# Substitutions in a minibinder against a Lactobacillaceae DUF3168 domain-containing protein

The target is a DUF3168 domain-containing protein from Lactobacillaceae.

Target sequence: MTSPMNMLLNSIRDSLKTGDIPVKSRLPDATVPEPFIVIGTHFDDDAPSGKNGYEVLTTDLQIDLFYSIDSRTALEETIYSVKAQIKHATPQITRVTSNTITDDSVGRDVYHVIFIVTAII

Starting binder sequence: SRKIRHMMNILRFVYLREGGDLDLSPEELDELLRRSKPANQAAEVFGLTEEEFEEARREFIRSLQ

Computed backbone of the complex, before any changes:
Amino acid sequence: MTSPMNMLLNSIRDSLKTGDIPVKSRLPDATVPEPFIVIGTHFDDDAPSGKNGYEVLTTDLQIDLFYSIDSRTALEETIYSVKAQIKHATPQITRVTSNTITDDSVGRDVYHVIFIVTAII
Amino acid sequence: SRKIRHMMNILRFVYLREGGDLDLSPEELDELLRRSKPANQAAEVFGLTEEEFEEARREFIRSLQ
């Protein structure tokens, strides 16, 4: 039986695969060019669970888009489409927010868009 | 907290990109993460206090050991 969290992640992956941006399960090495999206098992689900079973629970997960620094306009179009793909991946998703930072850790500047996805599981 | 969890995910990205192949002591890794430009930007957008940012770095480093 696939866990509710894995079903949620699969729904998001499936929706994002309809677009043009490669989806990775791990952060690729610095030689892999942007754009790409990272969805992994990096979120921490060790938080205390005082309520298990059939109760409605909410969760937040993080999805990361890395995008070239060349055009903020192209980035904004991409954020819009990626956010829509995430939001419509499953009815369990209730909110998607995004924040954009600049990452210089690979010897070049890239945009890093941090999506925080709220869902009922 | 959720902010700390999300921040730890960012710290993992910084670690893998900037320090993952280095044999850093916990103190050296903490300093790398503390001064990281992308880590500081993420802390700001998540609304972390200085204490919360320190907590996230400490928890991340602990998770590697």

All structures and outcomes here are computed predictions, with no experimental test behind them.

## Candidate 1: asparagine in place of Arg17, tyrosine in place of Ala42

On binder helix 1, Arg17 forms a salt bridge with target Asp103 and rests against target Leu27, Phe66, Ser105 and Val106. Binder Ala42, on helix 3, only grazes target Ile101 and Ile114.

Together the substitutions bring a large predicted loss, with no reliable bound pose. Asparagine cannot keep the salt bridge, and tyrosine may crowd the interface. The starting design remains the parent sequence, the best so far and the basis for the next candidate.

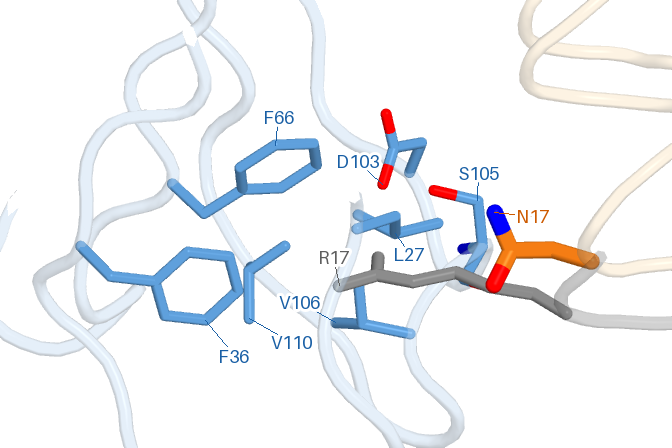
Asparagine (orange) in place of Arg17 (gray), with target residues including Leu27, Phe66 and Asp103 in blue. Each close-up shows one of several predicted models, with close polar atoms joined by dashes; only those that persist from model to model count as bonds in the text.

## Candidate 2: leucine in place of Phe13

Binder Phe13, on helix 1, touches target Leu27, Val38, Asp64, Phe66 and His112.

Predicted binding is improved, and this becomes the parent sequence. Leucine touches only target Leu27 and Asp64, while binder Arg17 now packs against target Asp103 instead of Ser105. A smaller hydrophobic side chain may fit this partly polar patch more comfortably, despite touching less of it.

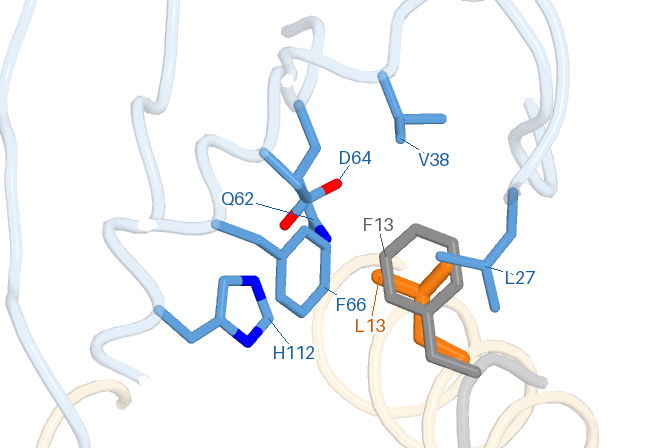
Leucine in place of Phe13, near target Leu27, Val38, Asp64, Phe66 and His112.

## Candidate 3: phenylalanine in place of Leu13, glutamine in place of Val45

Binder Leu13 meets target Leu27 and Asp64, and Val45, on helix 3, meets target Asn99 and Ile101.

The predicted loss is large. Phenylalanine recovers most of its earlier contacts, while glutamine leaves target Ile101 and hydrogen-bonds to the backbone of target Thr100. The loss exceeds the earlier gain at position 13, suggesting that giving up valine's hydrophobic contact also costs something.

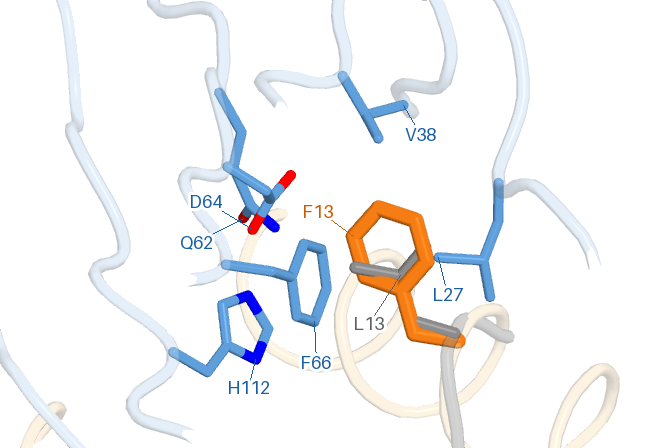
Phenylalanine in place of Leu13, near target Leu27, Val38, Asp64 and His112.

## Candidate 4: tyrosine in place of Arg5, lysine in place of Met8

Both binder residues sit on helix 1 against target Phe43, and Arg5 also touches target Asp44 and Asp45.

The pair gives a predicted gain and joins Leu13 in the parent sequence. Tyrosine spreads over target Phe43, Asp46, Ala47 and Pro48, while lysine keeps the Phe43 contact and adds a salt bridge to Asp46. Binder Arg2 now reaches target Pro48, and binder His6 gains a hydrogen bond to target Asp60. Ring packing and charge pairing may both help, but their shares cannot be separated.

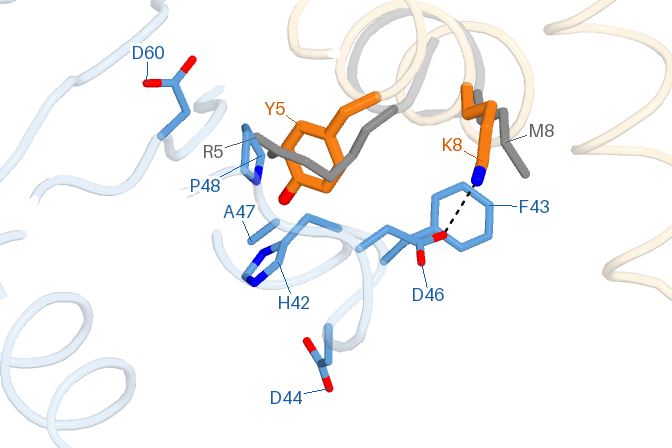
Tyrosine in place of Arg5 and lysine in place of Met8, near target Phe43, Asp46, Ala47 and Pro48.

## Candidate 5: asparagine in place of Ile10, histidine in place of Glu18

On binder helix 1, Ile10 contacts target Ile114, and Glu18 contacts target Ser105.

Predicted binding is essentially unchanged, so the parent sequence stays. Asparagine hydrogen-bonds to target Gln62, and histidine still meets Ser105. Binder Tyr5 trades its contacts with target Asp46 and Ala47 for hydrogen bonds to Thr41 and the His42 backbone. New polar bonds may offset the lost packing.

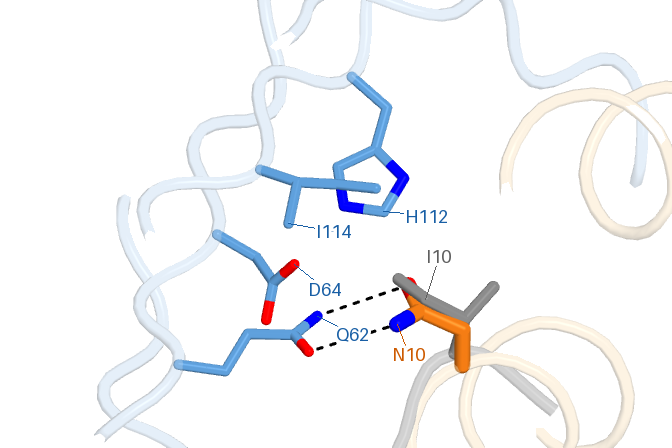
Asparagine in place of Ile10, near target Gln62 and Ile114.

## Candidate 6: methionine in place of Phe60

Binder Phe60 reaches from helix 4 to target Phe43.

There is no clear predicted gain or loss, and the substitution is not kept. Methionine preserves the contact, and binder Ser63 joins it there. A flexible hydrophobic chain can apparently stand in for the ring.

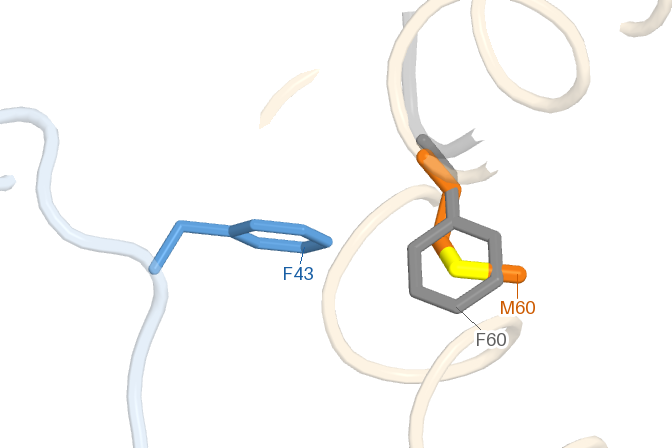
Methionine in place of Phe60, beside target Phe43.

## Candidate 7: phenylalanine in place of Gln41

Binder Gln41, on helix 3, lies against target Ile101 and Thr102 and hydrogen-bonds to the Thr102 backbone.

Predicted binding is sharply reduced, and the binder cannot be placed with confidence. Phenylalanine cannot replace the amide's hydrogen bond, and its ring may fit poorly against this strand.

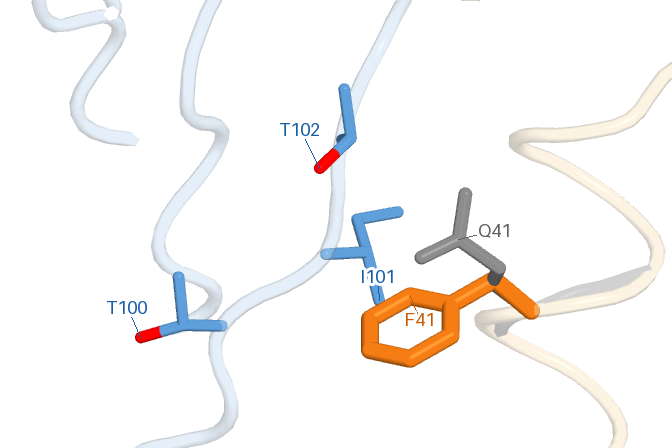
Phenylalanine in place of Gln41, overlaid on the parent pose near target Ile101 and Thr102.

## Candidate 8: serine in place of Asn9, glycine in place of Gln41

Binder Asn9, on helix 1, touches target His42 and Gln62 and hydrogen-bonds to the backbone of target Phe43, much as binder Gln41 does at target Thr102.

A large predicted loss follows, without a dependable pose. Serine is shorter and glycine has no side chain, so both backbone bonds may be gone. Glycine could also loosen the helix.

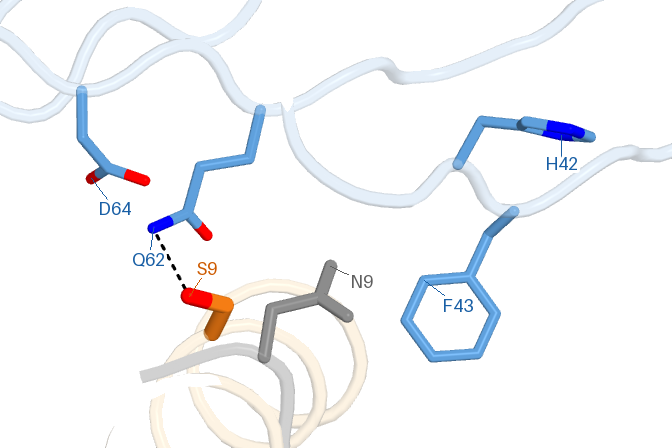
Serine in place of Asn9, near target His42, Phe43 and Gln62.

## Candidate 9: phenylalanine in place of Ile10, glutamine in place of Val45

Binder Ile10 rests on target Ile114, and binder Val45 on target Asn99 and Ile101.

This candidate shows a large predicted loss and no convincing complex. The ring may be too bulky, and glutamine may suit the isoleucine surface poorly. Either could be responsible.

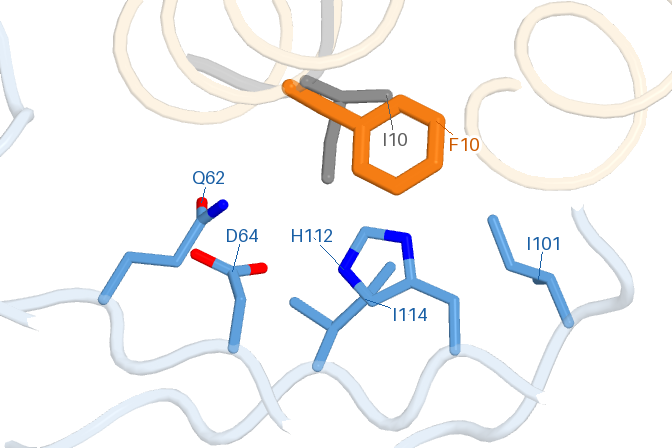
Phenylalanine in place of Ile10, overlaid on the parent pose near target Gln62, Ile101 and Ile114.

## Candidate 10: leucine in place of His6

Binder His6, on helix 1, hydrogen-bonds to target Asp60 and Gln62 and leans on target Ile116.

Predicted binding is greatly reduced. Leucine retains the Ile116 contact but makes neither hydrogen bond, which suggests that histidine's polar ring atoms supply much of its value.

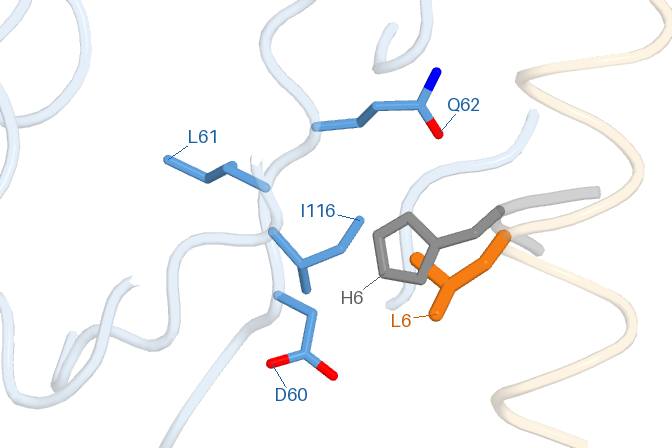
Leucine in place of His6, near target Asp60, Gln62 and Ile116.

## Candidate 11: phenylalanine in place of Ile10, lysine in place of Arg17

Binder Ile10 touches target Ile114, while binder Arg17 pairs with target Asp103 and lies along Leu27, Phe66 and Val106.

The result is a large predicted loss, with the pose unresolved. Lysine keeps the charge but lacks arginine's broad, flat tip. However, Phe10 also appears in candidate 9, so the ring alone might account for the loss.

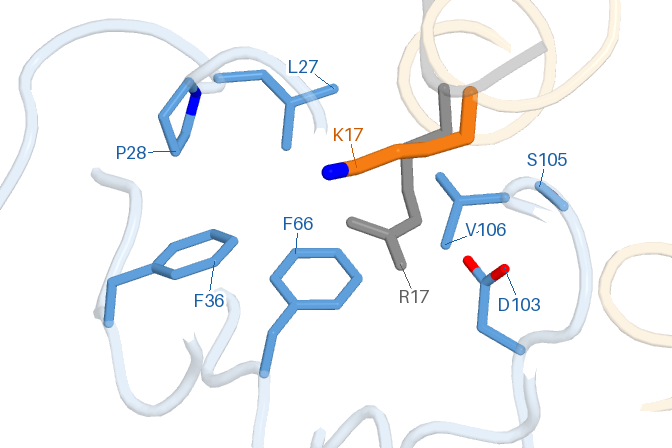
Lysine in place of Arg17, overlaid on the parent pose near target Leu27, Phe66 and Asp103.

## Candidate 12: glutamate in place of Lys37

Binder Lys37, on helix 3, sits against Asp104 in a target loop.

Predicted binding is reduced. Glutamate scarcely reaches Asp104, and binder Glu18 leaves target Ser105. Repulsion between like charges plausibly outweighs a new hydrogen bond from binder Gln41 to target Thr102.

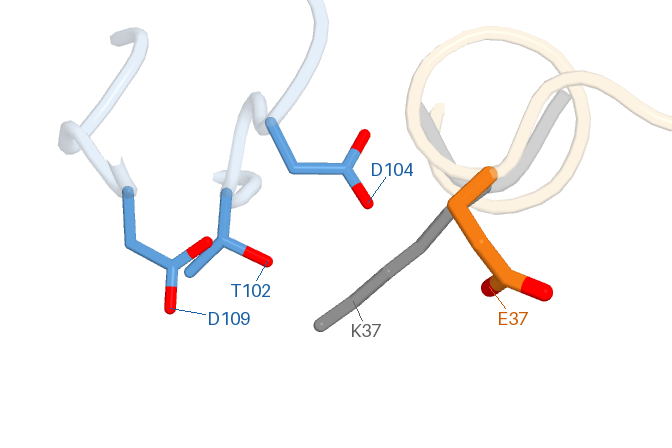
Glutamate in place of Lys37, near target Thr102, Asp104 and Asp109.

## Candidate 13: tyrosine in place of Glu18

Binder Glu18 touches only target Ser105, in the same loop.

The substitution causes a large predicted loss. Tyrosine finds no lasting partner, the binder shifts, and its Tyr5 leaves target Phe43, Asp46 and Ala47. The ring may be hard to accommodate, though the contacts do not explain so distant an effect.

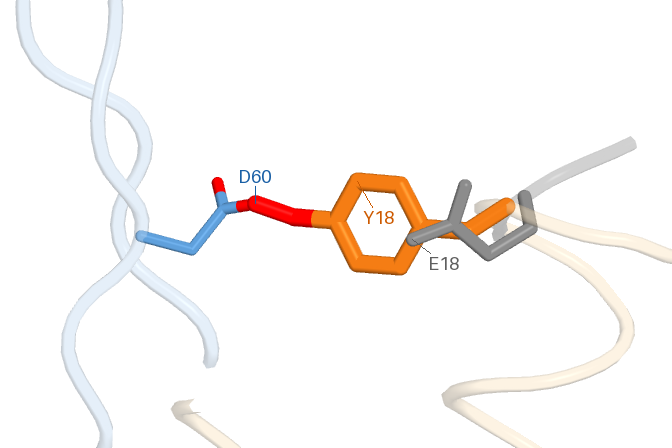
Tyrosine in place of Glu18, with the parent binder overlaid on the candidate's pose and target Asp60 drawn.

## Candidate 14: glutamine in place of Glu18, leucine in place of Phe60

Binder Glu18 meets target Ser105, and binder Phe60 meets target Phe43.

Here predicted binding is reduced. Glutamine keeps its contact, but leucine loses hold of Phe43, perhaps because it lacks the reach of phenylalanine or methionine. Binder Tyr5 also rearranges, and removing the charge at position 18 may contribute.

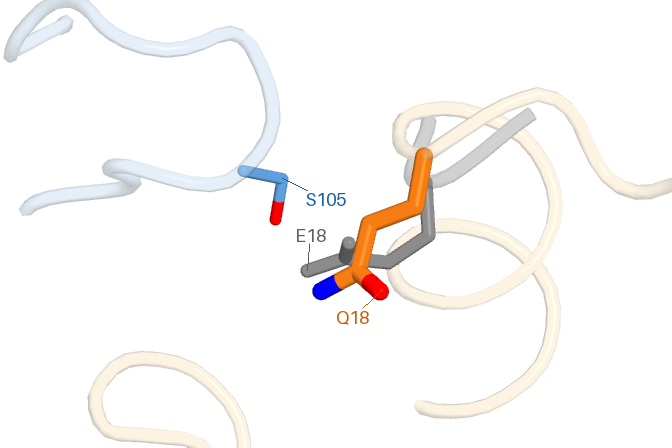
Glutamine in place of Glu18, beside target Ser105.

## Candidate 15: leucine in place of Tyr5

Binder Tyr5 covers target Phe43, Asp46, Ala47 and Pro48.

The outcome is a predicted loss. Leucine touches only target Asp44. Binder Lys8 loses its salt bridge to target Asp46, and binder His6 its hydrogen bond to target Asp60, so the ring probably helps position its neighbors.

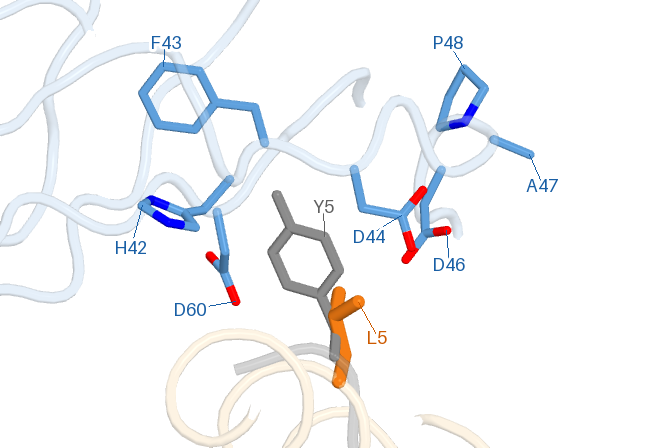
Leucine in place of Tyr5, near target Phe43, Asp44, Asp46 and Pro48.

## Candidate 16: methionine in place of Asn9, histidine in place of Phe46

Binder Asn9 bonds to the backbone of target Phe43, while binder Phe46, on helix 3, covers target Ile114 and Ile116.

Predicted binding is much reduced, and no trustworthy pose emerges. Methionine lacks the bonding amide, and histidine brings polarity to a hydrophobic patch. Either mismatch could matter.

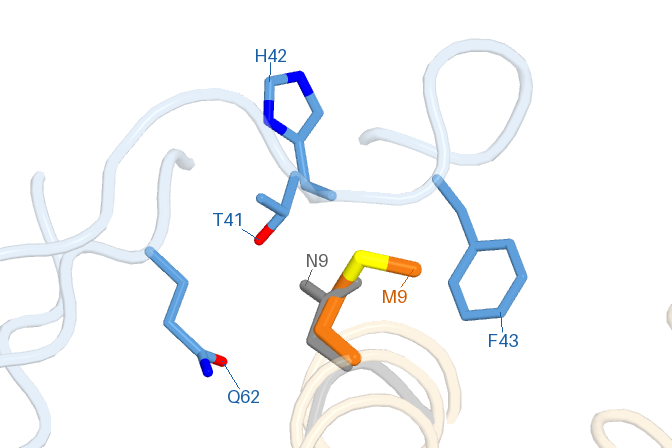
Methionine in place of Asn9, overlaid on the parent pose near target His42, Phe43 and Gln62.

## Candidate 17: aspartate in place of Tyr5, tyrosine in place of Gln41

Binder Tyr5 lies across target Phe43 and Asp46 through Pro48, and binder Gln41 bonds to the backbone of target Thr102.

The pair produces a large predicted loss and an uncertain placement. Aspartate probably repels target Asp46, while tyrosine may share phenylalanine's difficulty at binder position 41.

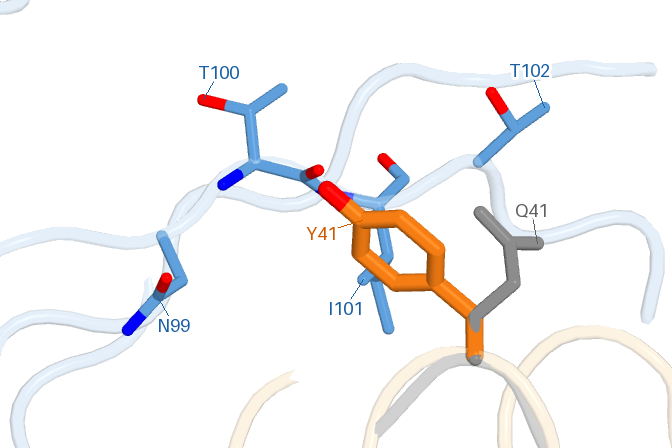
Tyrosine in place of Gln41, overlaid on the parent pose near target Ile101 and Thr102.

## Candidate 18: arginine in place of Tyr5, leucine in place of Ile10

Binder Tyr5 contacts target Phe43, Asp46, Ala47 and Pro48, and binder Ile10 contacts target Ile114.

This gives a predicted loss. Leucine still meets Ile114. Arginine forms a salt bridge with Asp46 but gives up the ring's other contacts, and binder Lys8 and His6 lose the same bonds as in candidate 15. That resemblance points toward position 5, although leucine may contribute.

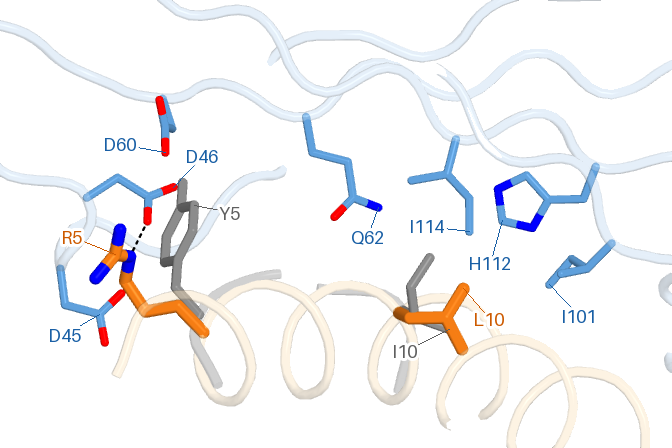
Arginine in place of Tyr5 and leucine in place of Ile10, near target Asp46, Asp60 and Ile114.

## The final design

The best design is candidate 4, with leucine in place of Phe13, tyrosine in place of Arg5 and lysine in place of Met8. It shows a large predicted gain over the start, and its interface is modelled with confidence.

Final binder sequence: SRKIYHMKNILRLVYLREGGDLDLSPEELDELLRRSKPANQAAEVFGLTEEEFEEARREFIRSLQ

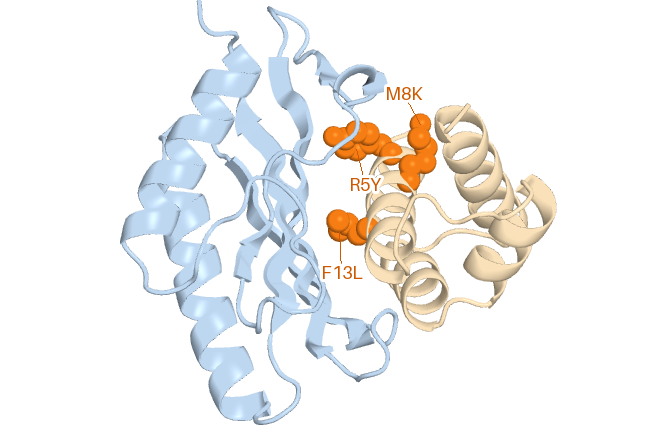
The final complex, with the target pale blue, the binder pale orange and side chains that differ from the start as orange spheres.

## What this target wants from a binder

The predictions favor polar anchors on binder helices 1 and 3. The clearest are His6, bonding to target Asp60 and Gln62, and Gln41, bonding to the backbone of target Thr102. Binder Asn9 at the target Phe43 backbone and Arg17 at target Asp103 also look important, though both are changed only alongside other residues.

For packing, they favor tyrosine at binder position 5, with Lys8 nearby to pair with target Asp46, and leucine over phenylalanine at 13. Binder Ile10, Val45 and Phe46 cover target Ile101, Ile114 and Ile116, although asparagine at 10 is tolerated in one pairing. Phenylalanine or methionine at binder position 60 suits target Phe43.

The predictions argue against replacing the polar anchors with hydrophobic side chains, putting an acid at binder position 37, or putting tyrosine at 18. With less certainty, they also disfavor aspartate at 5, phenylalanine at 10 and glutamine at 45.